# Reading a minibinder interface on a TetR family regulator

The target is a Streptomyces protein containing the C-terminal domain of a TetR family transcriptional regulator.

Target sequence: MFYGTLDAEAPDPLRLFQLMVDHAEFNVTQPGLAQMYALLAAEACNEEHPAHAYFRDRYDRVVGFIERCLRHGVANGALRQGIDCNAVAREILAVSDGFQLQWGLSGGHWDMPGALRGYLDRLARTLTTDGRGLAVDS

The starting binder is a helical miniprotein of 92 residues.

Starting sequence: SKELEIMYYFGFGLEIGYISKIAIELAKDDPKLKKIKDDLSNNANITLVEQLEAYKEVLEEALKNVKDEEEKKLIEESIKLVEEILEYYKKN

Folding the sequences together gives this model.
Amino acid sequence: MFYGTLDAEAPDPLRLFQLMVDHAEFNVTQPGLAQMYALLAAEACNEEHPAHAYFRDRYDRVVGFIERCLRHGVANGALRQGIDCNAVAREILAVSDGFQLQWGLSGGHWDMPGALRGYLDRLARTLTTDGRGLAVDS
Amino acid sequence: SKELEIMYYFGFGLEIGYISKIAIELAKDDPKLKKIKDDLSNNANITLVEQLEAYKEVLEEALKNVKDEEEKKLIEESIKLVEEILEYYKKN
Repeated sequence: MFYGTLDAEAPDPLRLFQLMVDHAEFNVTQPGLAQMYALLAAEACNEEHPAHAYFRDRYDRVVGFIERCLRHGVANGALRQGIDCNAVAREILAVSDGFQLQWGLSGGHWDMPGALRGYLDRLARTLTTDGRGLAVDS
Repeated sequence: SKELEIMYYFGFGLEIGYISKIAIELAKDDPKLKKIKDDLSNNANITLVEQLEAYKEVLEEALKNVKDEEEKKLIEESIKLVEEILEYYKKN
């Protein structure tokens, strides 16, 4: 259900943003696993670490996937022309990583999924042709 | 496709990977692993080696319960990688 709702042939970037927030909501229920991944990723920067290739390839695939979603939105007119989709994809991943690290250091006392939603909503308003953000209302 | 969906869940930086999520769900009903699963999911105060050992046990139990062939292959690959990482840390 969760991982099967984004159409690989027509990946909608705003749907992707919502799924990223949903995934952050899951991650805050798993502080042990979140810490494990953060520590492993940092240590895997050493090329002799057995997970080096795994994390390098994972990061490349993630950036590429976000970039493809953004390019799809540009191609179908949902997102404005002139977006540096690779740079935006890298920024999105960097903010997500940084928020998760800050959340872990806070001892779980920060609403990280809400902060990520706020960031992605503001970003979407700068990217969409009609100025809309994420469609979540109270 | 399944490959793209896996990238989606594996892909958000420091986020918990898709296989980790599946393994926890597949192993959730095993009472002998209850503390191990609780430590892995909820306790960020254990060491990385302890976390990896707990994760390996959850993966091994998930392997017993998995029915999907693609998920089974991914769980097996994850176990192999975790074993290599544990060996690396024990030597260093």

The site is largely helical. It includes nonpolar target residues such as Leu33, Met36 and Leu40, polar ones such as Gln30 and Gln35, and a loop containing His49 and Pro50.

Every structure and binding outcome here is computed, and nothing has been measured. Each step makes substitutions in the incumbent, the best binder so far, and is judged against it.

## Step 1

With Tyr9Trp/Gln51Glu/Leu81Glu/Tyr89Leu, predicted binding drops sharply. The variant cannot be placed reliably, so only the old contacts are known. Binder Tyr9 rests on target Tyr3, Gln51 hydrogen-bonds to target Gln35, Leu81 covers target Ala51 and Tyr54, and Tyr89 hydrogen-bonds to target Glu43 and His49. Charging a packed position or removing a bonding hydroxyl could each be costly.

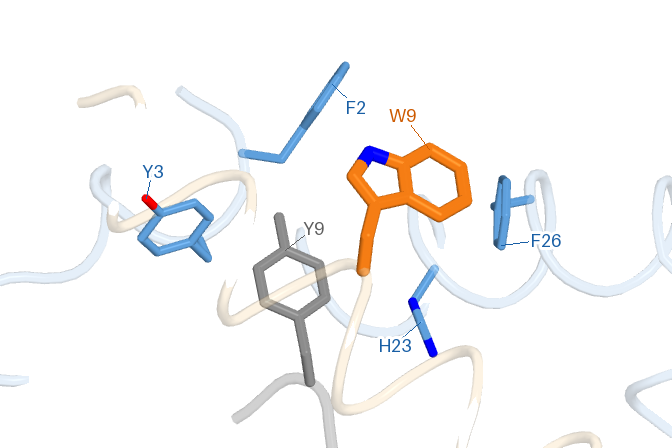
Tyr9Trp laid onto the earlier pose near target Phe2, Tyr3, His23 and Phe26, with the old side chain gray, the new one orange and target residues blue. The close-ups each come from a single predicted structure, whose polar contacts are dashed; the text counts only contacts that most of the models share.

## Step 2

The Phe10Val/Glu15Pro variant keeps the incumbent's predicted strength and is set aside. In helix 1, position 10 trades a backbone hydrogen bond to target Arg58 for nonpolar contact with target Leu16 and Phe65. In helix 2, Glu15 only grazes that arginine, whereas proline meets target Tyr37. Gains and losses may cancel.

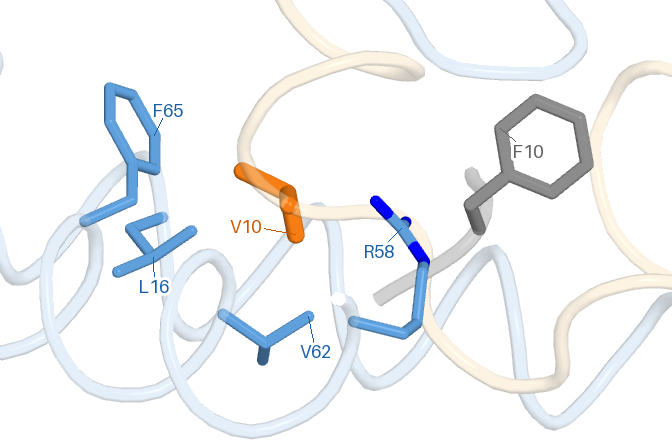
Phe10Val near target Leu16, Arg58, Val62 and Phe65, with the old binder laid onto the new pose.

## Step 3

Gly17Ala/Leu81Tyr is classed as neutral for predicted affinity. Alanine's methyl group gives helix 2 a contact with target Phe26. In helix 5, tyrosine retains leucine's contact with target Tyr54 but not Ala51. The binder shifts, and the incumbent stays.

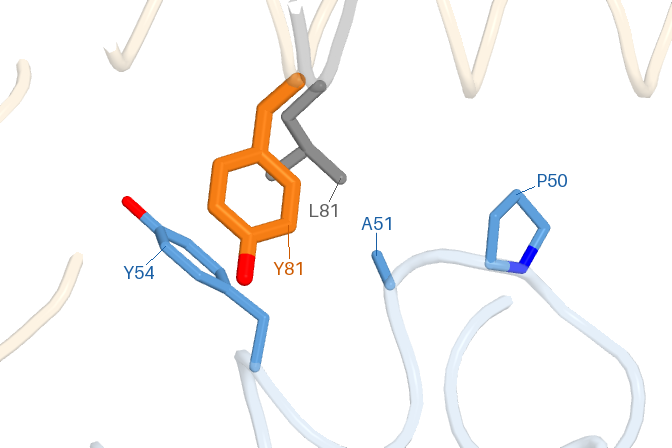
Leu81Tyr beside target Pro50, Ala51 and Tyr54.

## Step 4

Under Glu15Leu/Ala44Asp, the modelled interaction is essentially unaffected. Aspartate in the loop after helix 3 gives up alanine's packing on target Pro31 and Gln35 and its backbone bond to the latter. In a shifted pose, binder Leu15 reaches target Leu40, which may compensate. Neither substitution is kept.

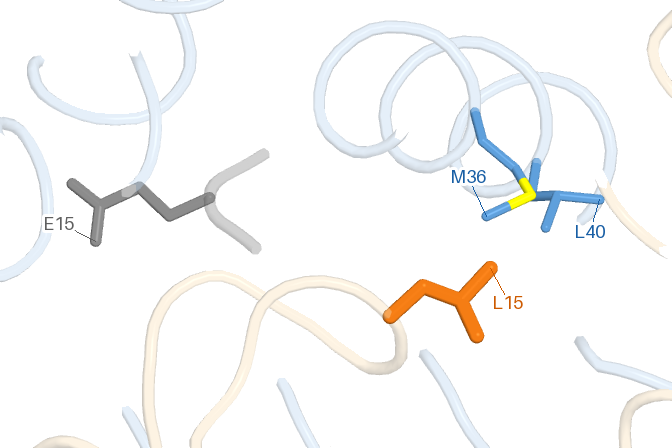
Glu15Leu near target Met36 and Leu40, with the old binder laid onto the new pose.

## Step 5

Given Tyr9Phe/Leu81Val, predicted binding drops. Neither new residue holds a lasting contact: position 9 leaves target Tyr3, and position 81 leaves target Ala51 and Tyr54. Valine may be too short to bridge that gap. The binder also moves, breaking the backbone bond between its Ser41 and target Gly32.

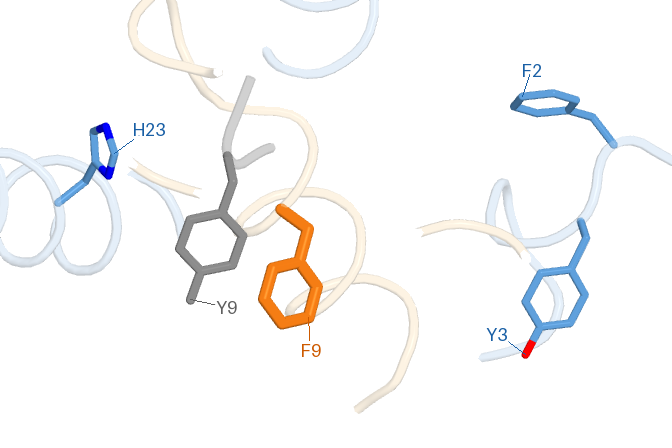
Tyr9Phe near target Phe2, Tyr3 and His23.

## Step 6

The Glu5Gln/Tyr8Lys/Ile16Thr/Asn43Gln variant is predicted to match the incumbent, which stays. Positions 5 and 8 have little contact before and none after. Threonine, more polar than the loosely engaged isoleucine, hydrogen-bonds to target Asn27 and, through backbone, His23. Binder Gln43 leans on target Gln35. The shifted pose, however, separates helix 3 from its bonds to target Gln30 and Leu33, perhaps offsetting these gains.

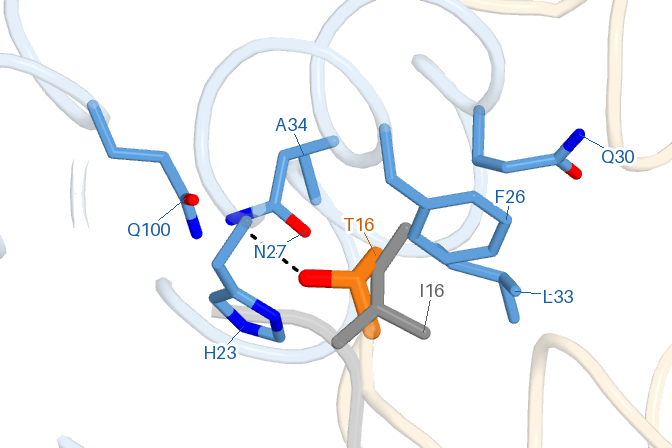
Ile16Thr among target His23, Phe26, Asn27, Gln30 and Leu33.

## Step 7

Ala27Gly/Glu53Lys counts as neutral for computed affinity and is not retained. The positions, in helices 2 and 4, make no persistent target contact with either side chain. That probably explains why a charge reversal passes unnoticed, although the pose moves.

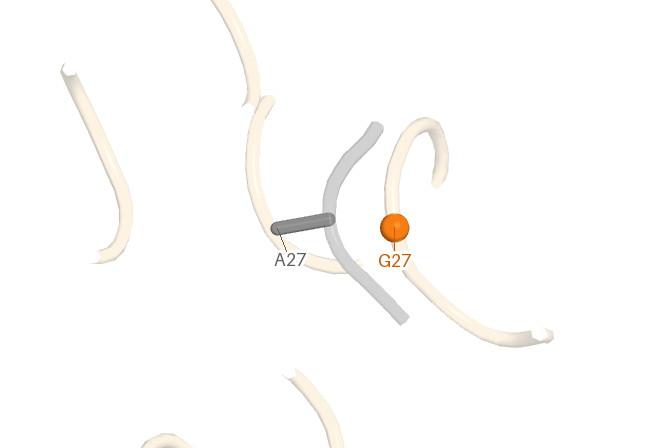
Ala27Gly, with no target residue close enough to draw.

## Step 8

Ser1Lys/Glu71Met leaves the expected interaction unaffected. Both the N-terminal residue and this helix 5 position stay clear of the target. A backbone bond appears between binder Phe10 and target His23, without evident benefit.

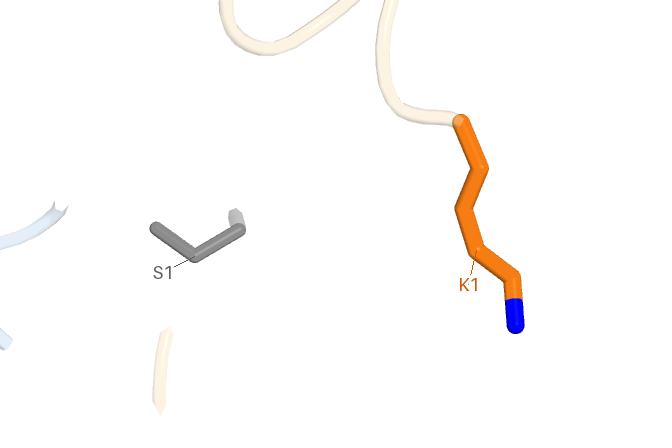
Ser1Lys with the old binder laid onto the new pose and no target residue in range.

## Step 9

With Tyr9Leu/Ser20Tyr, predicted binding stays level, so the incumbent stands. Leucine leaves target Tyr3 and only brushes target His23 and Arg58, suggesting that position 9 does not need its ring. Binder Tyr20 lies against target Leu33, as serine did. Elsewhere, binder Phe12 reaches target Asn27, while binder Gln51 loses its bond to target Gln35.

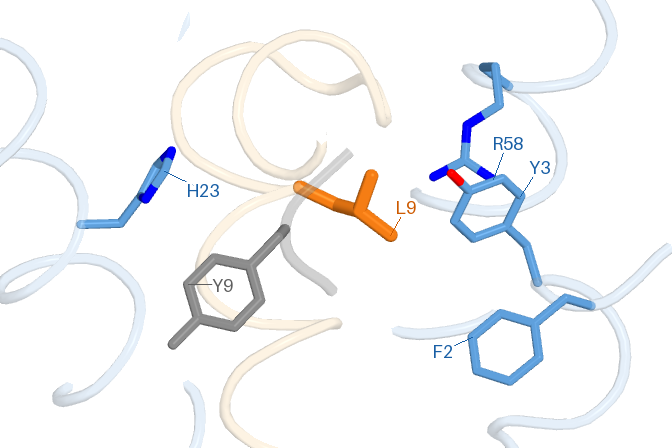
Tyr9Leu near target Phe2, Tyr3, His23 and Arg58.

## Step 10

The Glu15Pro/Leu40Ile variant retains the incumbent's modelled strength and is also set aside. Proline makes no lasting contact this time. Isoleucine preserves the nonpolar contact of helix 3 with target Leu33 but lacks leucine's backbone bond to it. In the shifted pose, binder Lys2 and Leu4 form backbone bonds with target Ala8 and Leu6, for no net gain.

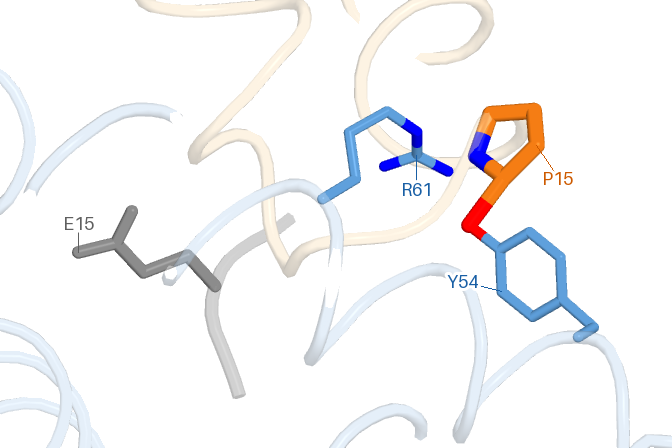
Glu15Pro near target Tyr54 and Arg61, with the old binder laid onto the new pose.

## Step 11

Ile85Arg/Tyr89Leu is classed as strongly reducing predicted affinity, and no dependable pose emerges. In the incumbent, Ile85 nestles among target Leu40, His49, Pro50 and Ala51, a setting that probably suits a long, charged arginine poorly. Leucine cannot reproduce Tyr89's hydrogen bonds to target Glu43 and His49. Tyr89Leu also appears in step 1, making it suspect, but it is never tested alone.

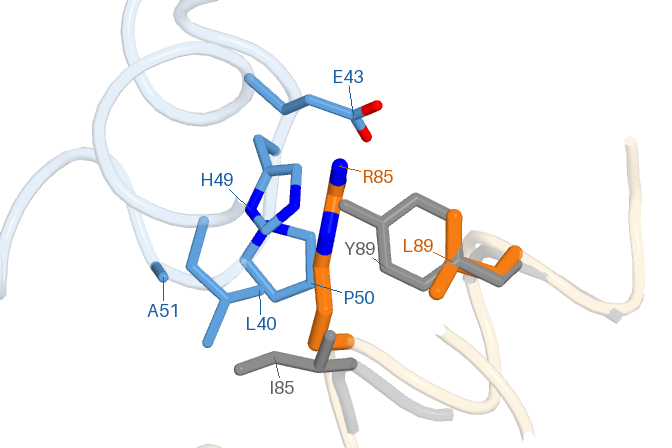
Ile85Arg/Tyr89Leu laid onto the earlier pose beside target Leu40, Glu43, His49, Pro50 and Ala51.

## Step 12

Under Phe12Met/Gly13Ala/Ile16Tyr/Leu81Ala, the predicted interaction is disfavoured. Position 12 remains marginal, its loop neighbour Ala13 meets target Val62, and binder Tyr16 spreads over target Asn27, Leu33, Ala34 and Tyr37. Yet binder Ala81 loses the target, as valine did, and the displaced helix 3 loses its bonds to target Gln30, Gly32 and Leu33. Those losses apparently outweigh the added packing.

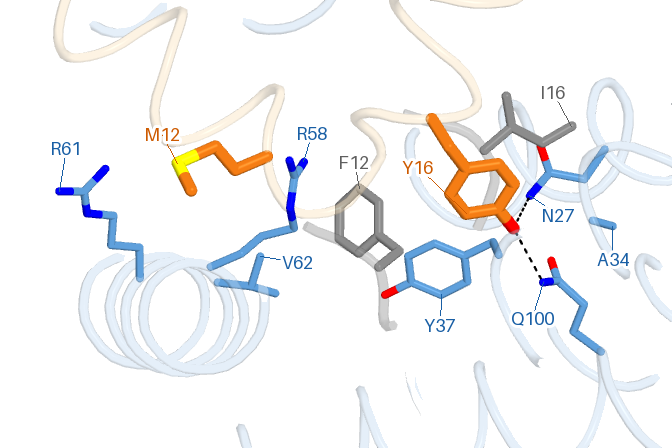
Ile16Tyr/Phe12Met near target Asn27, Ala34, Tyr37, Arg58 and Arg61.

## Step 13

Given Leu52Phe/Ile85Val, computed binding drops. In helix 4, phenylalanine keeps target Leu40 and adds Met36. Valine, one carbon shorter than isoleucine, holds target Leu40 but releases His49, Pro50 and Ala51. The binder shifts and loses backbone bonds to target Leu33 and Gln35. Either crowding at 52 or underfilling at 85 could be responsible.

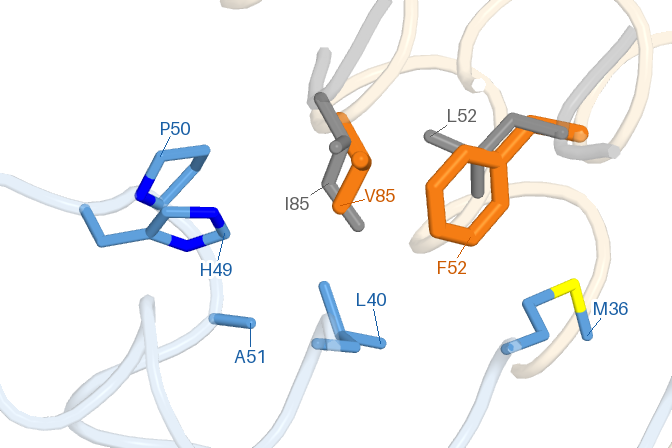
Ile85Val/Leu52Phe beside target Met36, Leu40, His49, Pro50 and Ala51.

## Step 14

The Tyr18Arg/Ala44Thr variant gains predicted strength and becomes the incumbent. Threonine preserves alanine's packing on target Pro31 and Gln35 and its backbone bond. In helix 2, arginine gives up tyrosine's hydrogen bond and packing with target Tyr3 and merely skims target Phe2. Binder Ile6 and Gly11 gain contacts with target Pro11 and His23, but bonds to target Leu33 and from binder Gln51 to target Gln35 disappear. The contacts do not clearly explain the improvement.

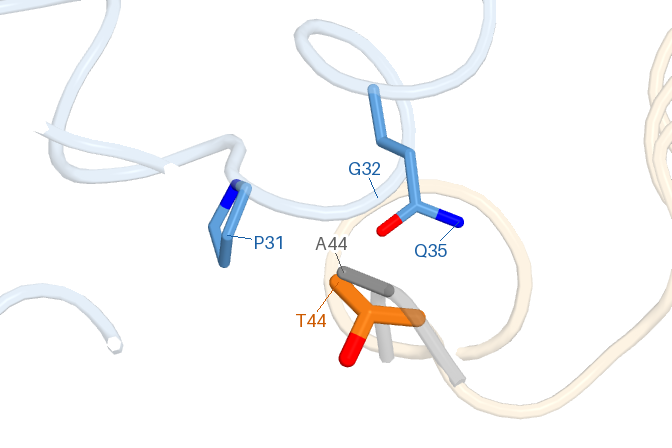
Ala44Thr beside target Pro31, Gly32 and Gln35.

## Step 15

Glu5Asp/Tyr9Glu/Ser41Ala/Tyr88Trp is classed as enhancing predicted affinity, and the whole set is carried forward. Position 5 remains peripheral, while position 9 moves from target Phe2 and Leu6, its partners in the incumbent, to Phe65. Alanine trades serine's hydrogen bond with target Gln30 for packing on Gln30 and Leu33, keeping the backbone bond to Gly32. Tryptophan retains target His49 and Pro50, extends over Glu48 and hydrogen-bonds to its backbone, presumably through the indole NH. Closer fit at 41 and 88 is a plausible explanation, though neither is isolated.

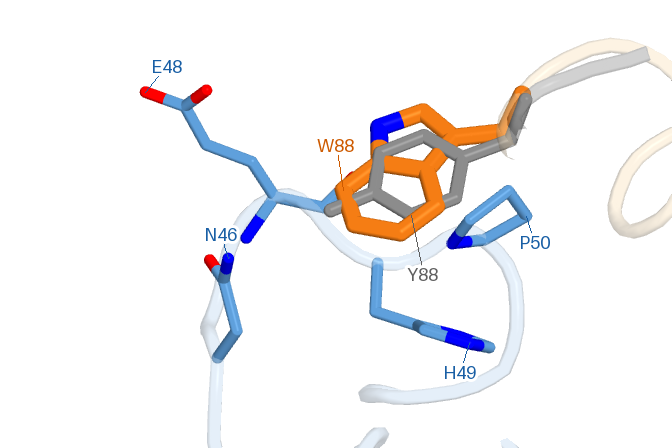
Tyr88Trp against target Asn46, Glu48, His49 and Pro50.

## Step 16

Under Phe10Leu/Lys37Tyr, the modelled interaction is favoured, giving a new incumbent. In helix 3, lysine has no stable partner, whereas tyrosine hydrogen-bonds to target Gln30 and packs against Gln30 and Leu33. Binder Phe10 had come to occupy a nonpolar patch including target Leu16, Val62 and Phe65; leucine keeps only Phe65. Binder Glu9 gains a backbone bond to target Arg58. The tyrosine seems the likelier contributor, since a ring with a hydroxyl suits a mixed polar and nonpolar surface.

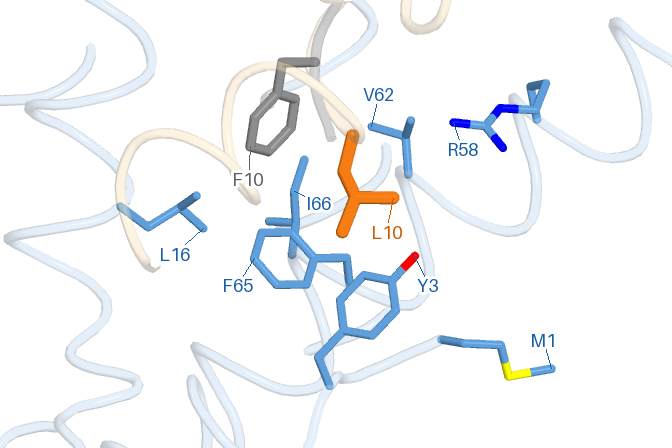
Phe10Leu near target Leu16, Arg58, Val62, Phe65 and Ile66.

## Step 17

With Glu3His/Gly13Tyr/Ile16Phe/Asn43Tyr, predicted binding drops. Histidine forfeits the salt bridge from helix 1 to target Arg15. Binder Ile16 now sits against target Leu33, Met36 and Tyr37, and phenylalanine holds none of them. The tyrosines at loop positions 13 and 43 make only glancing contact, so the added bulk appears to buy little.

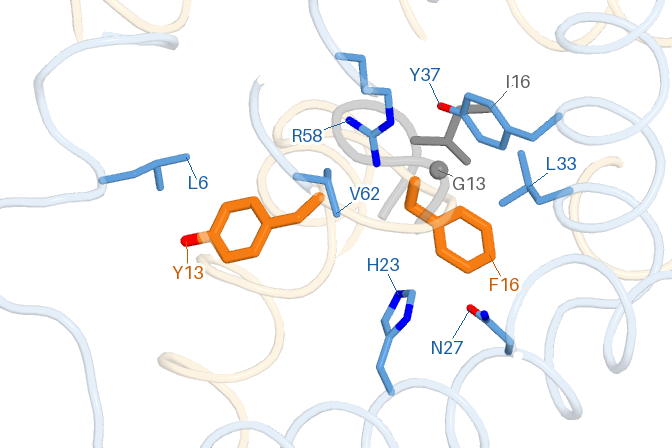
Ile16Phe/Gly13Tyr near target His23, Asn27, Leu33, Tyr37 and Arg58.

## Step 18

The Tyr37Val/Leu48Tyr variant loses much of the incumbent's predicted strength. Valine has neither tyrosine's reach nor its hydroxyl, and leaves target Gln30 and Leu33. In helix 4, Tyr48 keeps target Leu39 and Leu40 and adds Glu43. Nearby, binder Ala41 slips off target Leu33, and binder Thr44 loses its bond to target Gln35, suggesting that this whole region loosens.

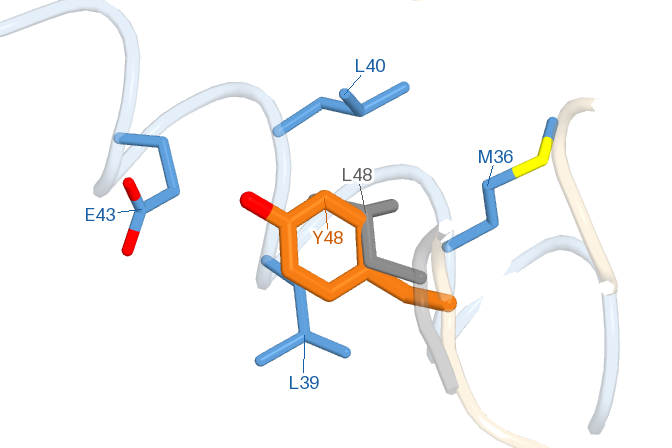
Leu48Tyr beside target Met36, Leu39, Leu40 and Glu43.

## Step 19

Tyr37Trp/Ala41Tyr is classed as greatly reducing computed affinity. Tryptophan still covers target Leu33 but loses both packing and hydrogen bonding with target Gln30. Binder Tyr41 keeps alanine's partners, although two large rings one turn apart may crowd each other. As in step 18, losing the link between position 37 and target Gln30 accompanies a large fall, but a second substitution prevents firm attribution.

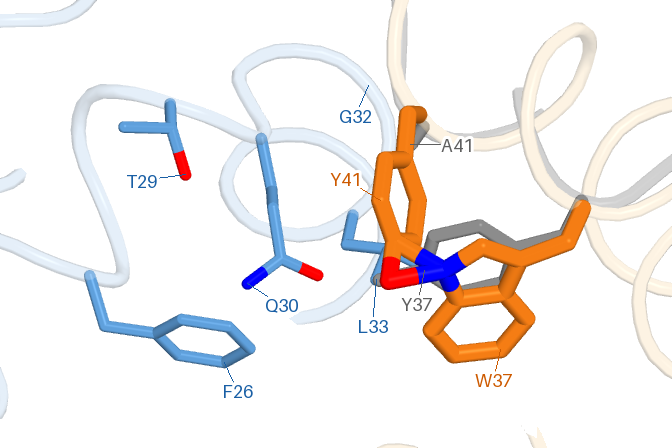
Ala41Tyr/Tyr37Trp near target Phe26, Thr29, Gln30, Gly32 and Leu33.

## The resulting design

The best design is the incumbent from step 16, carrying Glu5Asp/Tyr9Glu/Phe10Leu/Tyr18Arg/Lys37Tyr/Ser41Ala/Ala44Thr/Tyr88Trp. It is predicted to bind far better than the start, with a confidently modelled interface.

Final sequence: SKELDIMYELGFGLEIGRISKIAIELAKDDPKLKKIYDDLANNTNITLVEQLEAYKEVLEEALKNVKDEEEKKLIEESIKLVEEILEWYKKN

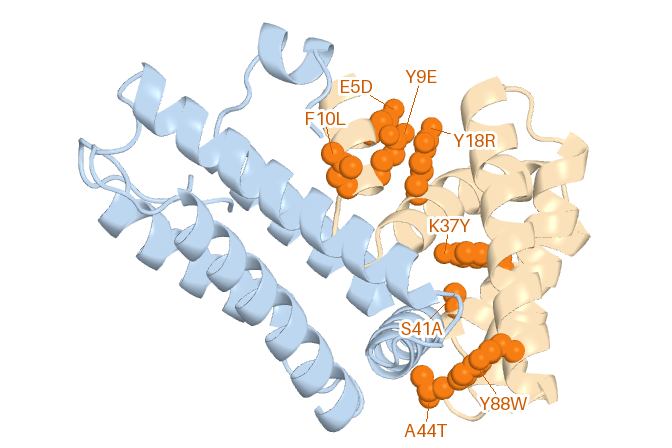
The final complex, with the target pale blue, the binder pale orange and side chains that differ from the start as orange spheres.

## What this target wants from a binder

Around target Gln30 to Gln35, the predictions favour tyrosine at binder position 37, alanine at 41 and a compact, uncharged residue such as threonine at 44. Together these supply close packing and hydrogen bonds. Binder Leu48, Gln51, Leu52 and Tyr55 cover the adjoining surface of target Met36, Leu39 and Leu40.

Along helix 5, they favour a side chain at 81 long enough to reach target Tyr54, such as leucine or tyrosine, and isoleucine at 85. Tryptophan at 88 lies against the target loop, and tyrosine at 89 bonds to target Glu43 and His49.

Toward the binder's N-terminus, the favoured design places isoleucine at 16 against target Leu33, Met36 and Tyr37, and pairs Glu3 and Glu15 with target Arg15 and Arg58, although position 15 tolerates other residues in the starting background.

The predictions disfavour variants that shorten or charge positions 81 and 85, replace Tyr37 or Tyr89, or put large rings at 16, 41, 48 or 52. Because substitutions always come in groups, each of these warnings is an inference.